The target is a DNA binding HTH domain-containing protein from unclassified Candidatus Rokubacteria.

Target sequence: MTSTPSTAPVSPAPTPVASQTAGYHGAVSEFKRRLIESTLHQARGNRTHAARALGLQRTYLLRLIRDLGVAAPPPPQRRRRSAA

Starting antibody Fv, with heavy (HC) and light (LC) chains each numbered sequentially: VH: EVQLVQSGAEVKKPGESLKISCKGSGYTKTHPIIGWVRQMPGKGLEWMGIIYISYSDTRYSPSFQGQVTISADKSITTAYLQWSSLKASDTAMYYCARANVVRGYIGFDLWGQGTLVTVSS VL: DIVMTQTPLSSPVTLGQPASISCRSSQSLLNDYDINQLSWLQQRPGQPPRLLIYEASKRDSGVPDRFSGSGAGTDFTLKISRVEAEDVGVYYCMQSVSWPFTFGGGTKVEIK

Folding the sequences together gives this model.
């Protein structure tokens, strides 16, 4: 059911800064992707910390990572002392 | 055309320094994660570490922490593996590999040709 | 660290016959999306490793359909339905669910 919202052909906006690669919607998606990537790296891959820093629910962040194709760093190893 | 090209084979003596490289060529990706893998003669594969080039975010496997330095030059999409003082036990084949990660997929779908490092007196 | 255990260590196979390789992990390999972060790599003699299977069961581009992966959680299997001469080499499972990533010890497939 998930479609890419930026696949529609969009004429370049008259505003000059977003014009050369992807139009307005593509530029916004790229900004979101980079913001999330940067935040995840600052959080050393911890999705809970990154979500808090962005003001998002963890599950919504996970969805954005998937939907925007974010190249996320690996999460830190979980502390699974009780299980093993 | 997408590939990782590693620097050539090295023959070194114990105590010498060495820096080997792994360069991405072509328009391979916007978000390269490069990992280094050691394969000692006749042995299996072992992860040494990974680097997310755009953020200089480096992770080492515990047995390699403090033994090597992984770095990158993002202007030329190149990752490096570096020793300050080689030991004979560093004799091995060294591979770099690229992750193209989405939603936690890290398959390492592109591998360099390998750099053979021989350290002998 | 997640320990990856492969069996068998060596798998001599008659040409055209199937091969089956097992990989067991010390912890579940499911990620936050309930996807198994398990890969299978092939290393032919004298060559770098090559990705065959990712997410436990998906073939990488250009991998013949005689290779299939299955399993979930902690138990995974790579099958070669009909072994060909070009399939000789060492096969590794690898987890990428959390750092540090770890390999299995490898399984050598050879023609007998």
């Amino acid at each position: 059911m998930t479609s890419t919202p930026s696949t529609a052909p969009v004429s370049p906006a008259p505003t000059p800064v977003a014009s050369q690669t992807a139009g307005y919607h593509g530029a916004v998606s790229e900004f979101k992707r980079r913001l999330i990537e940067s935040t995840l790296h600052q959080a050393r891959g911890n999705r809970t910390h990154a979500a808090r820093a962005l003001g998002l629910q963890r599950t919504y962040l996970l969805r954005l990572i998937r939907d925007l194709g974010v190249a996320a760093p690996p999460p830190p190893q979980r502390r699974r002392r009780s299980a093993a | 055309e997408v590939q990782l090209v590693q620097s050539g084979a090295e023959v070194k003596k114990p105590g010498e320094s060495l820096k080997i490289s792994c360069k991405g060529s072509g328009y391979t990706k916007t978000h390269p994660i490069i990992g280094w893998v050691r394969q000692m003669p006749g042995k299996g594969l072992e992860w040494m570490g990974i680097i997310y080039i755009s953020y200089s975010d480096t992770r080492y496997s515990p047995s390699f922490q403090g033994q090597v330095t992984i770095s990158a030059d993002k202007s030329i999409t190149t990752a490096y593996l570096q020793w300050s003082s080689l030991k004979a036990s560093d004799t091995a084949m060294y591979y770099c590999a690229r992750a193209n990660v989405v939603r936690g997929y890290i398959g390492f779908d592109l591998w360099g040709q390998g750099t053979l490092v021989t350290v002998s007196s | 660290d997640i320990v990856m255990t492969q069996t068998p260590l060596s798998s001599p196979v008659t040409l055209g016959q199937p091969a089956s390789i097992s990989c067991r992990s010390s912890q579940s390999l499911l990620n936050d999306y309930d996807i198994n972060q398990l890969s299978w790599l092939q290393q032919r003699p004298g060559q770098p490793p090559r990705l065959l299977i990712y997410e436990a069961s998906k073939r990488d581009s250009g991998v013949p359909d005689r290779f299939s992966g299955s399993g979930a959680g902690t138990d995974f299997t790579l099958k070669i339905s009909r072994v060909e001469a070009e399939d000789v080499g060492v096969y590794y499972c690898m987890q990428s669910v959390s750092w540090p990533f770890t390999f299995g010890g490898g399984t050598k497939v050879e023609i007998k």

All structures and binding effects described here are computed rather than measured, and may be mistaken.

The first variant, with arginine in place of HC His31 (CDR-H1) and tyrosine in place of LC Trp99 (CDR-L3), comes out ahead of the starting design in the prediction. The histidine hydrogen-bonds to target Glu37, whereas the longer, charged arginine forms a salt bridge with it, hydrogen-bonds to the backbone of target Gly69 and lies against target Arg33 despite their like charges. LC Tyr99 stays on target Pro74 and adds a backbone hydrogen bond to target Gln77. The pose shifts, and neither change can be credited alone. This variant becomes the template, the running best on which further changes are made.

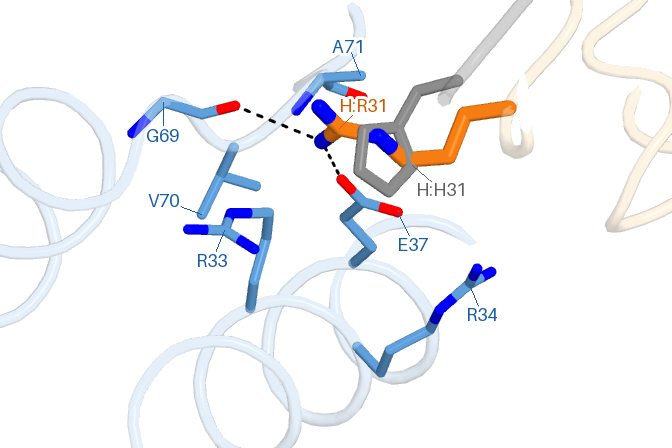
Arginine in place of HC His31 near target Arg33, Glu37 and Gly69, with the old side chain gray, the new one orange and target residues blue. Each close-up shows one of several predicted models, with close polar atoms joined by dashes; a bond that most other predictions lack is treated as absent in the text.

Tryptophan in place of LC Asp32 (CDR-L1) is expected to reduce affinity. The aspartate rests against target Leu62, where a bulky indole may not fit, but the variant's pose is too uncertain to show this.

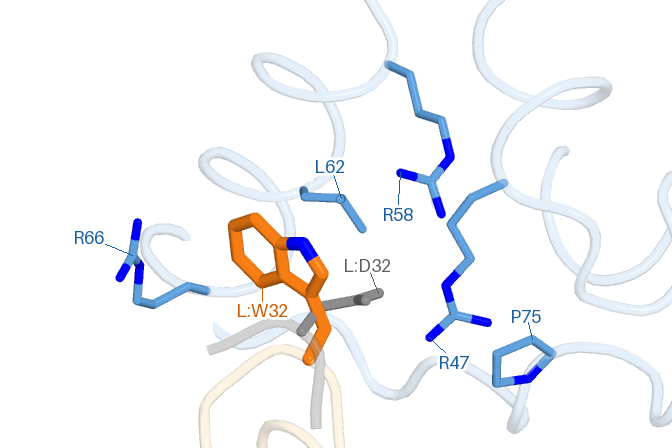
Tryptophan in place of LC Asp32, with target Arg47, Arg58 and Leu62.

Aspartate in place of HC Thr30 (CDR-H1) is predicted to be neutral. The threonine has no consistent partner, while the aspartate forms a salt bridge with target Arg34. The pairing may merely repay the cost of taking water from the charges. The template keeps threonine.

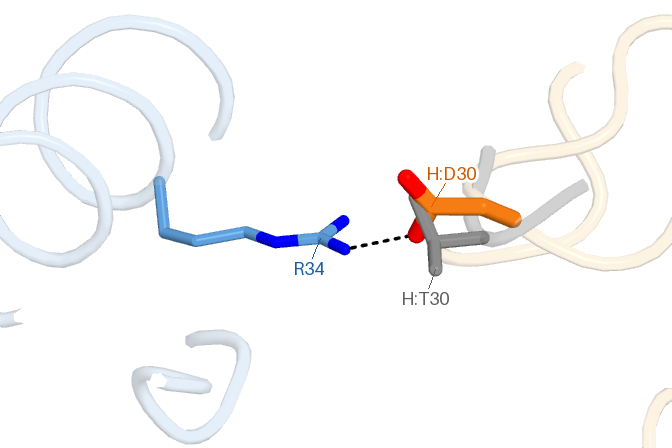
Aspartate in place of HC Thr30 near target Arg34, with the old binder laid onto the new pose.

With glutamate in place of LC Tyr99, the design comes out ahead in the prediction. Contact with target Pro74 persists, the backbone hydrogen bond to target Gln77 disappears, and HC Arg59 gains contact with target Pro73. An aromatic ring thus seems unnecessary here. An acid may suit the target's arginine-rich tail, although no salt bridge appears. The glutamate is carried forward.

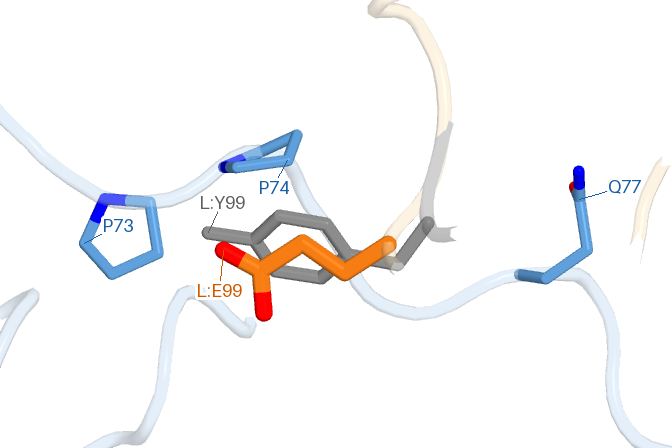
Glutamate in place of LC Tyr99, with target Pro73, Pro74 and Gln77.

Combining leucine in place of HC Arg31 with phenylalanine in place of LC Ser96 (CDR-L3) is predicted to be deleterious. Leucine gives up the arginine's packing against target Arg33, Glu37 and Ala71, and its side chain cannot hydrogen-bond to target Gly69. The serine only grazes target Pro74, and phenylalanine finds no lasting partner. The pose moves, and losing the arginine is the likelier cause of the decline.

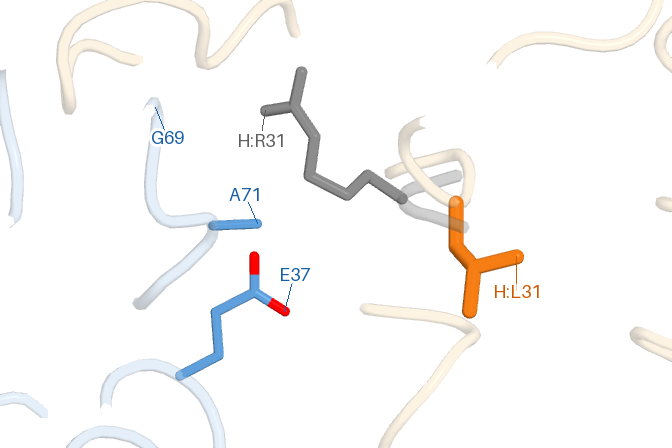
Leucine in place of HC Arg31, with target Glu37, Gly69 and Ala71.

Alanine in place of HC Gly104 (CDR-H3), together with glutamate in place of LC Asp32, is expected to leave affinity about unchanged. The glycine's backbone hydrogen bond to target Arg47 is lost, while the longer acid leaves target Arg58 and Leu62 to form a salt bridge with that same Arg47. HC Arg103 also parts from target Arg66, and LC Gln27 from target Gln77. The new pairing may offset these losses. Neither change is kept.

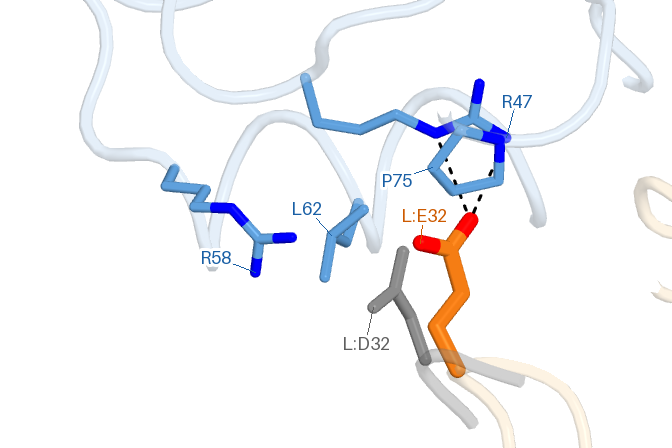
Glutamate in place of LC Asp32, with target Arg47, Arg58 and Leu62.

A variant with aspartate in place of HC Ser54 (CDR-H2) and tyrosine in place of LC Phe101 (CDR-L3) comes out ahead in the prediction. Unlike the unengaged serine, the aspartate forms a salt bridge with target Arg34. Tyrosine preserves the ring contact with target Pro74, while LC Gln27 loses its hydrogen bond to target Gln77. The bridge may help, but the changes are not separated, and a similar bridge from HC position 30 brings no predicted gain. Both changes enter the template.

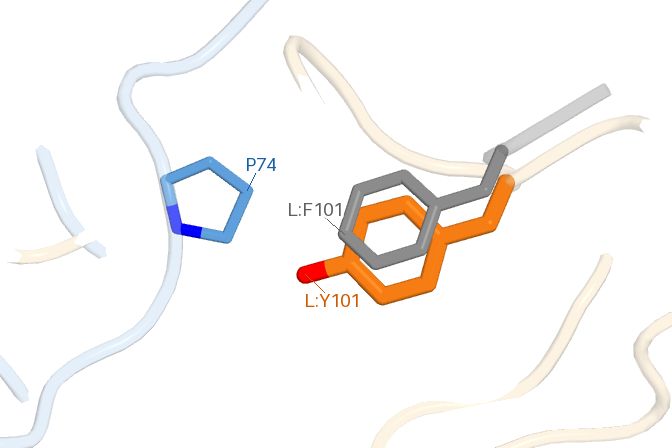
Tyrosine in place of LC Phe101, with target Pro74.

Isoleucine in place of HC Asp57 (CDR-H2) and tyrosine in place of HC Arg103 (CDR-H3) are together expected to reduce affinity sharply. Isoleucine still touches target His41 but cannot reproduce the aspartate's hydrogen bond to it. Tyrosine, like the arginine, lies against target Arg66. The binder shifts, and HC Tyr55 leaves target Ser38. The missing hydrogen bond plausibly contributes, though either change could be responsible.

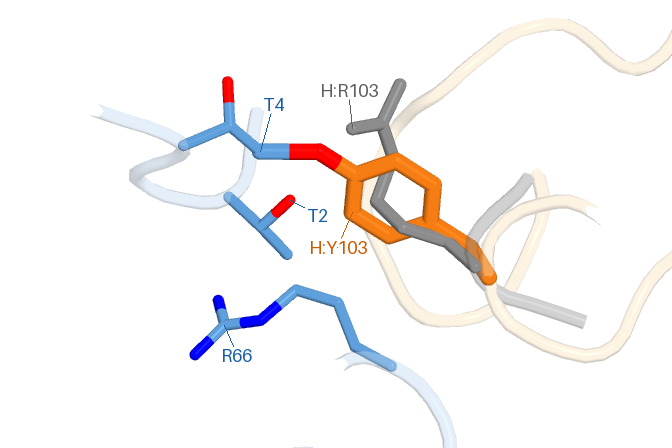
Tyrosine in place of HC Arg103, with target Thr2, Thr4 and Arg66.

With asparagine in place of HC Tyr55 (CDR-H2), methionine in place of HC Asp57 and tryptophan in place of LC Tyr33 (CDR-L1), the design falls far behind in the prediction. In the template, these residues hydrogen-bond to target Glu37, His41 and the Leu62 backbone, respectively. Disturbing them together may cost too much, but the variant cannot be placed reliably, so its contacts are unknown.

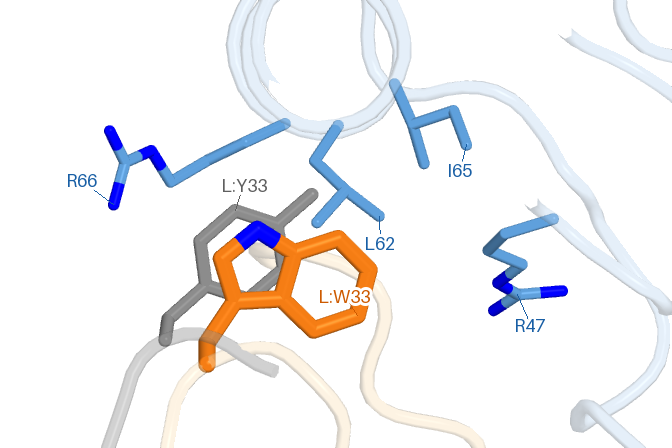
Tryptophan in place of LC Tyr33, with target Leu62, Ile65 and Arg66.

The combination of tryptophan in place of HC Thr30, tryptophan in place of HC Gly104 and glycine in place of LC Asp32 is predicted to be strongly deleterious. HC position 30 remains unengaged. HC Trp104 trades the backbone hydrogen bond to target Arg47 for packing against target Ile65 and Arg66, while LC Gly32 forfeits the salt bridge to target Arg58 and contact with target Leu62. In the altered pose, HC Tyr52 loses its hydrogen bond to target Ala72 and HC Arg103 leaves target Arg66, suggesting that the added bulk displaces useful contacts.

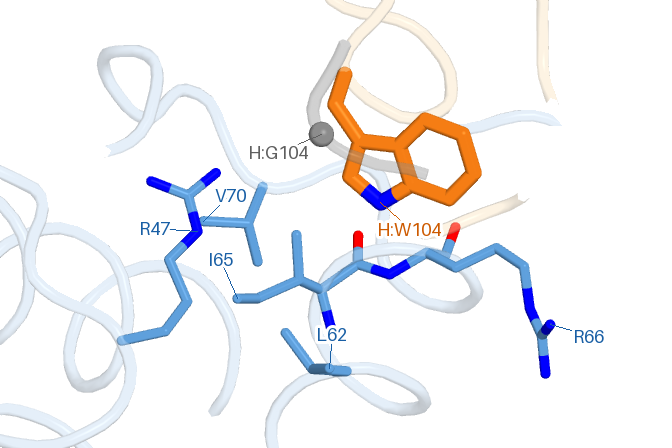
Tryptophan in place of HC Gly104, with target Arg47, Ile65 and Arg66.

For threonine in place of HC Tyr52 (CDR-H2) with aspartate in place of LC Ser98 (CDR-L3), a large reduction in affinity is expected. The tyrosine spans target His41, Ala71, Ala72 and Pro73 and hydrogen-bonds to the Ala72 backbone, while the serine hydrogen-bonds to target Gln77. Threonine is probably too short to cover that surface, although no dependable model of this complex emerges.

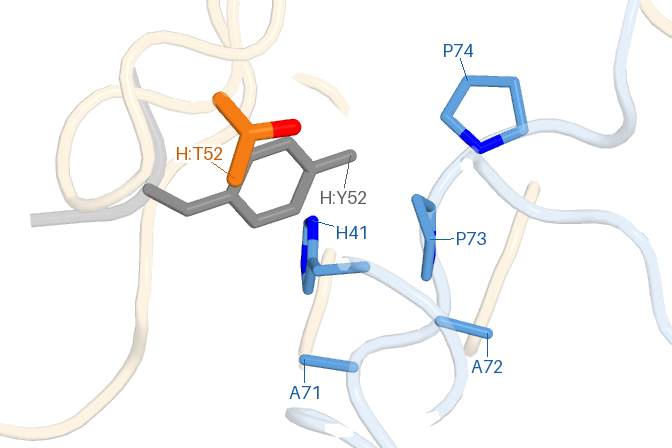
Threonine in place of HC Tyr52, with target His41, Ala71, Ala72 and Pro73.

Glutamine in place of HC Tyr55, joined in CDR-H3 by lysine in place of HC Asn100 and alanine in place of HC Gly107, is predicted to be beneficial. Glutamine keeps the tyrosine's contact with target His41 but drops those with target Glu37 and Ser38, including the hydrogen bond. Neither CDR-H3 position steadily engages the target before or after. The contacts do not explain the gain, and all three changes pass into the template.

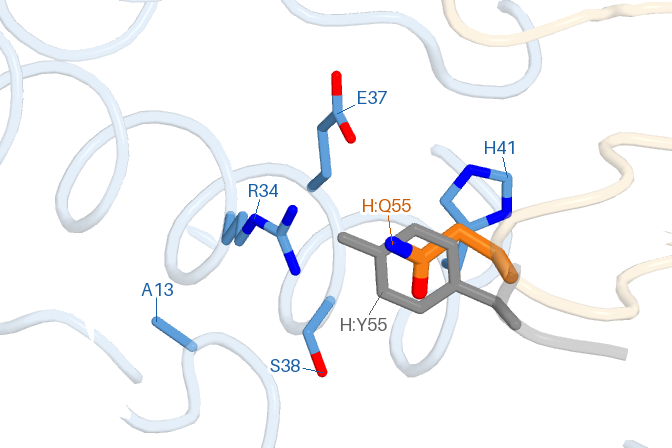
Glutamine in place of HC Tyr55, with target Glu37, Ser38 and His41.

A variant carrying leucine in place of HC Gly104 and tryptophan in place of LC Tyr101 comes out far behind in the prediction. The glycine only brushes target Arg47, Ile65, Val70 and Ala72, whereas leucine presses against target Arg66. Tryptophan retains little of the tyrosine's contact with target Pro74, and HC Tyr105 loses target Pro74 and Pro75. Either larger side chain may push the binder away from these prolines.

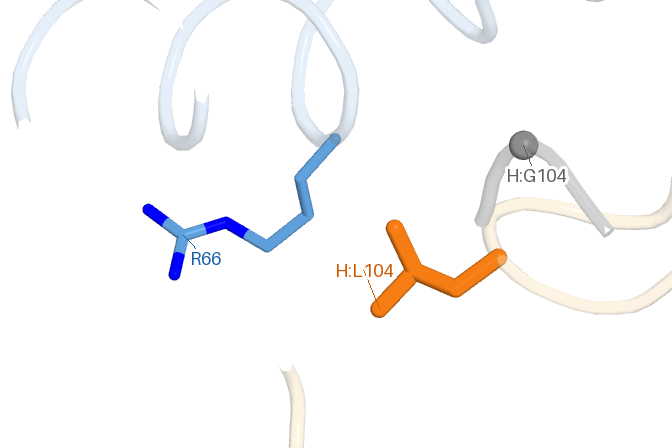
Leucine in place of HC Gly104 near target Arg66, with the old binder laid onto the new pose.

Together, aspartate in place of HC Tyr52, phenylalanine in place of HC Tyr105 (CDR-H3) and threonine in place of LC Tyr33 are expected to reduce affinity greatly. The variant's position on the target is unresolved. Phenylalanine could in principle still cover target Pro74 and Pro75, so suspicion falls on the other changes, which remove rings whose hydroxyls can reach the target backbone at Ala72 and Leu62.

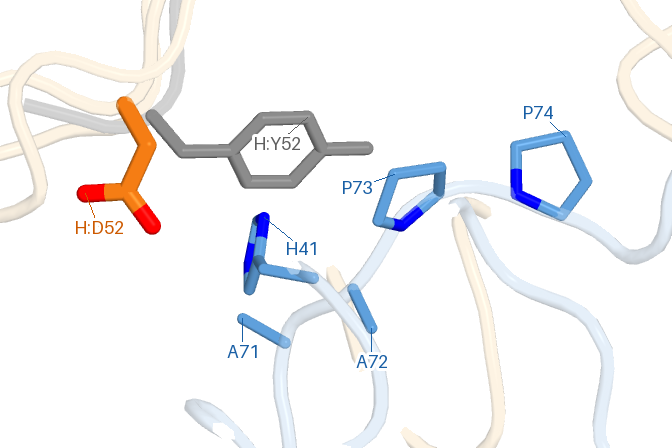
Aspartate in place of HC Tyr52 near target His41, Ala72 and Pro73, with the variant laid onto the earlier design's pose.

Glutamate in place of HC Arg59 (CDR-H2), leucine in place of HC Arg103 and threonine in place of LC Ser98 are jointly predicted to be deleterious. Glutamate stays on target Pro73 and removes a like-charge approach to target Arg44, and leucine maintains contact with target Arg66. Threonine still touches target Gln77, but the hydrogen bond moves from there to the backbone of target Pro75. These modest differences do not account for the loss.

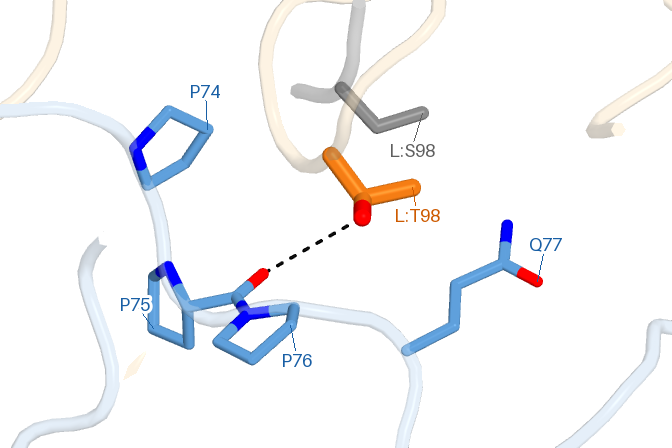
Threonine in place of LC Ser98, with target Pro75 and Gln77.

The best design overall carries HC Arg31, Asp54, Gln55, Lys100 and Ala107 with LC Glu99 and Tyr101. It comes out far ahead of the start in the prediction, with a confidently modelled interface.

Its sequence is: VH: EVQLVQSGAEVKKPGESLKISCKGSGYTKTRPIIGWVRQMPGKGLEWMGIIYIDQSDTRYSPSFQGQVTISADKSITTAYLQWSSLKASDTAMYYCARAKVVRGYIAFDLWGQGTLVTVSS VL: DIVMTQTPLSSPVTLGQPASISCRSSQSLLNDYDINQLSWLQQRPGQPPRLLIYEASKRDSGVPDRFSGSGAGTDFTLKISRVEAEDVGVYYCMQSVSEPYTFGGGTKVEIK

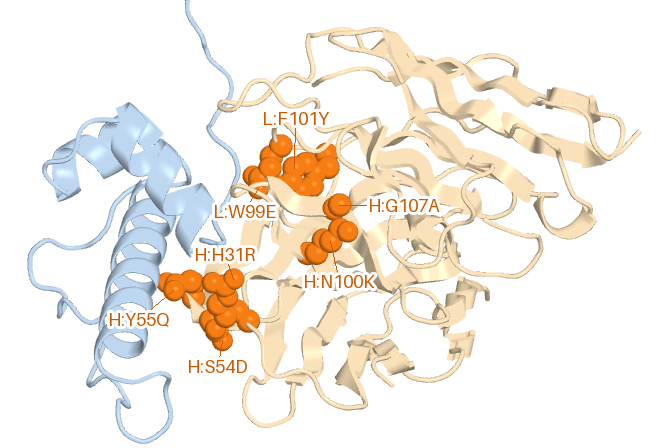
The final complex, with the target pale blue, the binder pale orange and side chains that differ from the start as orange spheres.

The predictions favor a binder that holds both the target's helices and the proline-rich loop that follows them. HC Arg31 and HC Tyr52 link these surfaces, the former as a long cation reaching target Glu37 and Gly69, the latter as a hydrogen-bonding ring spanning target His41 and Ala71 to Pro73. On the helices, the preferred arrangement has a hydrogen-bonding acid at HC 57 and glutamine at HC 55 against target His41, arginine at HC 103 against target Arg66, tyrosine at LC 33 against target Leu62, and an acid at LC 32 near target Arg58 or Arg47. Along the loop, it has tyrosines at HC 105 and LC 101 against the prolines, glutamate at LC 99, and serine at LC 98 for target Gln77.

The predictions weigh against large side chains at HC 104, tryptophan at LC 32 or LC 101, nonpolar residues at HC 31 or HC 57, and replacing HC Tyr52 or LC Tyr33, although most of this evidence comes from combined changes. An extra salt bridge or hydrophobic contact does not by itself promise higher predicted affinity.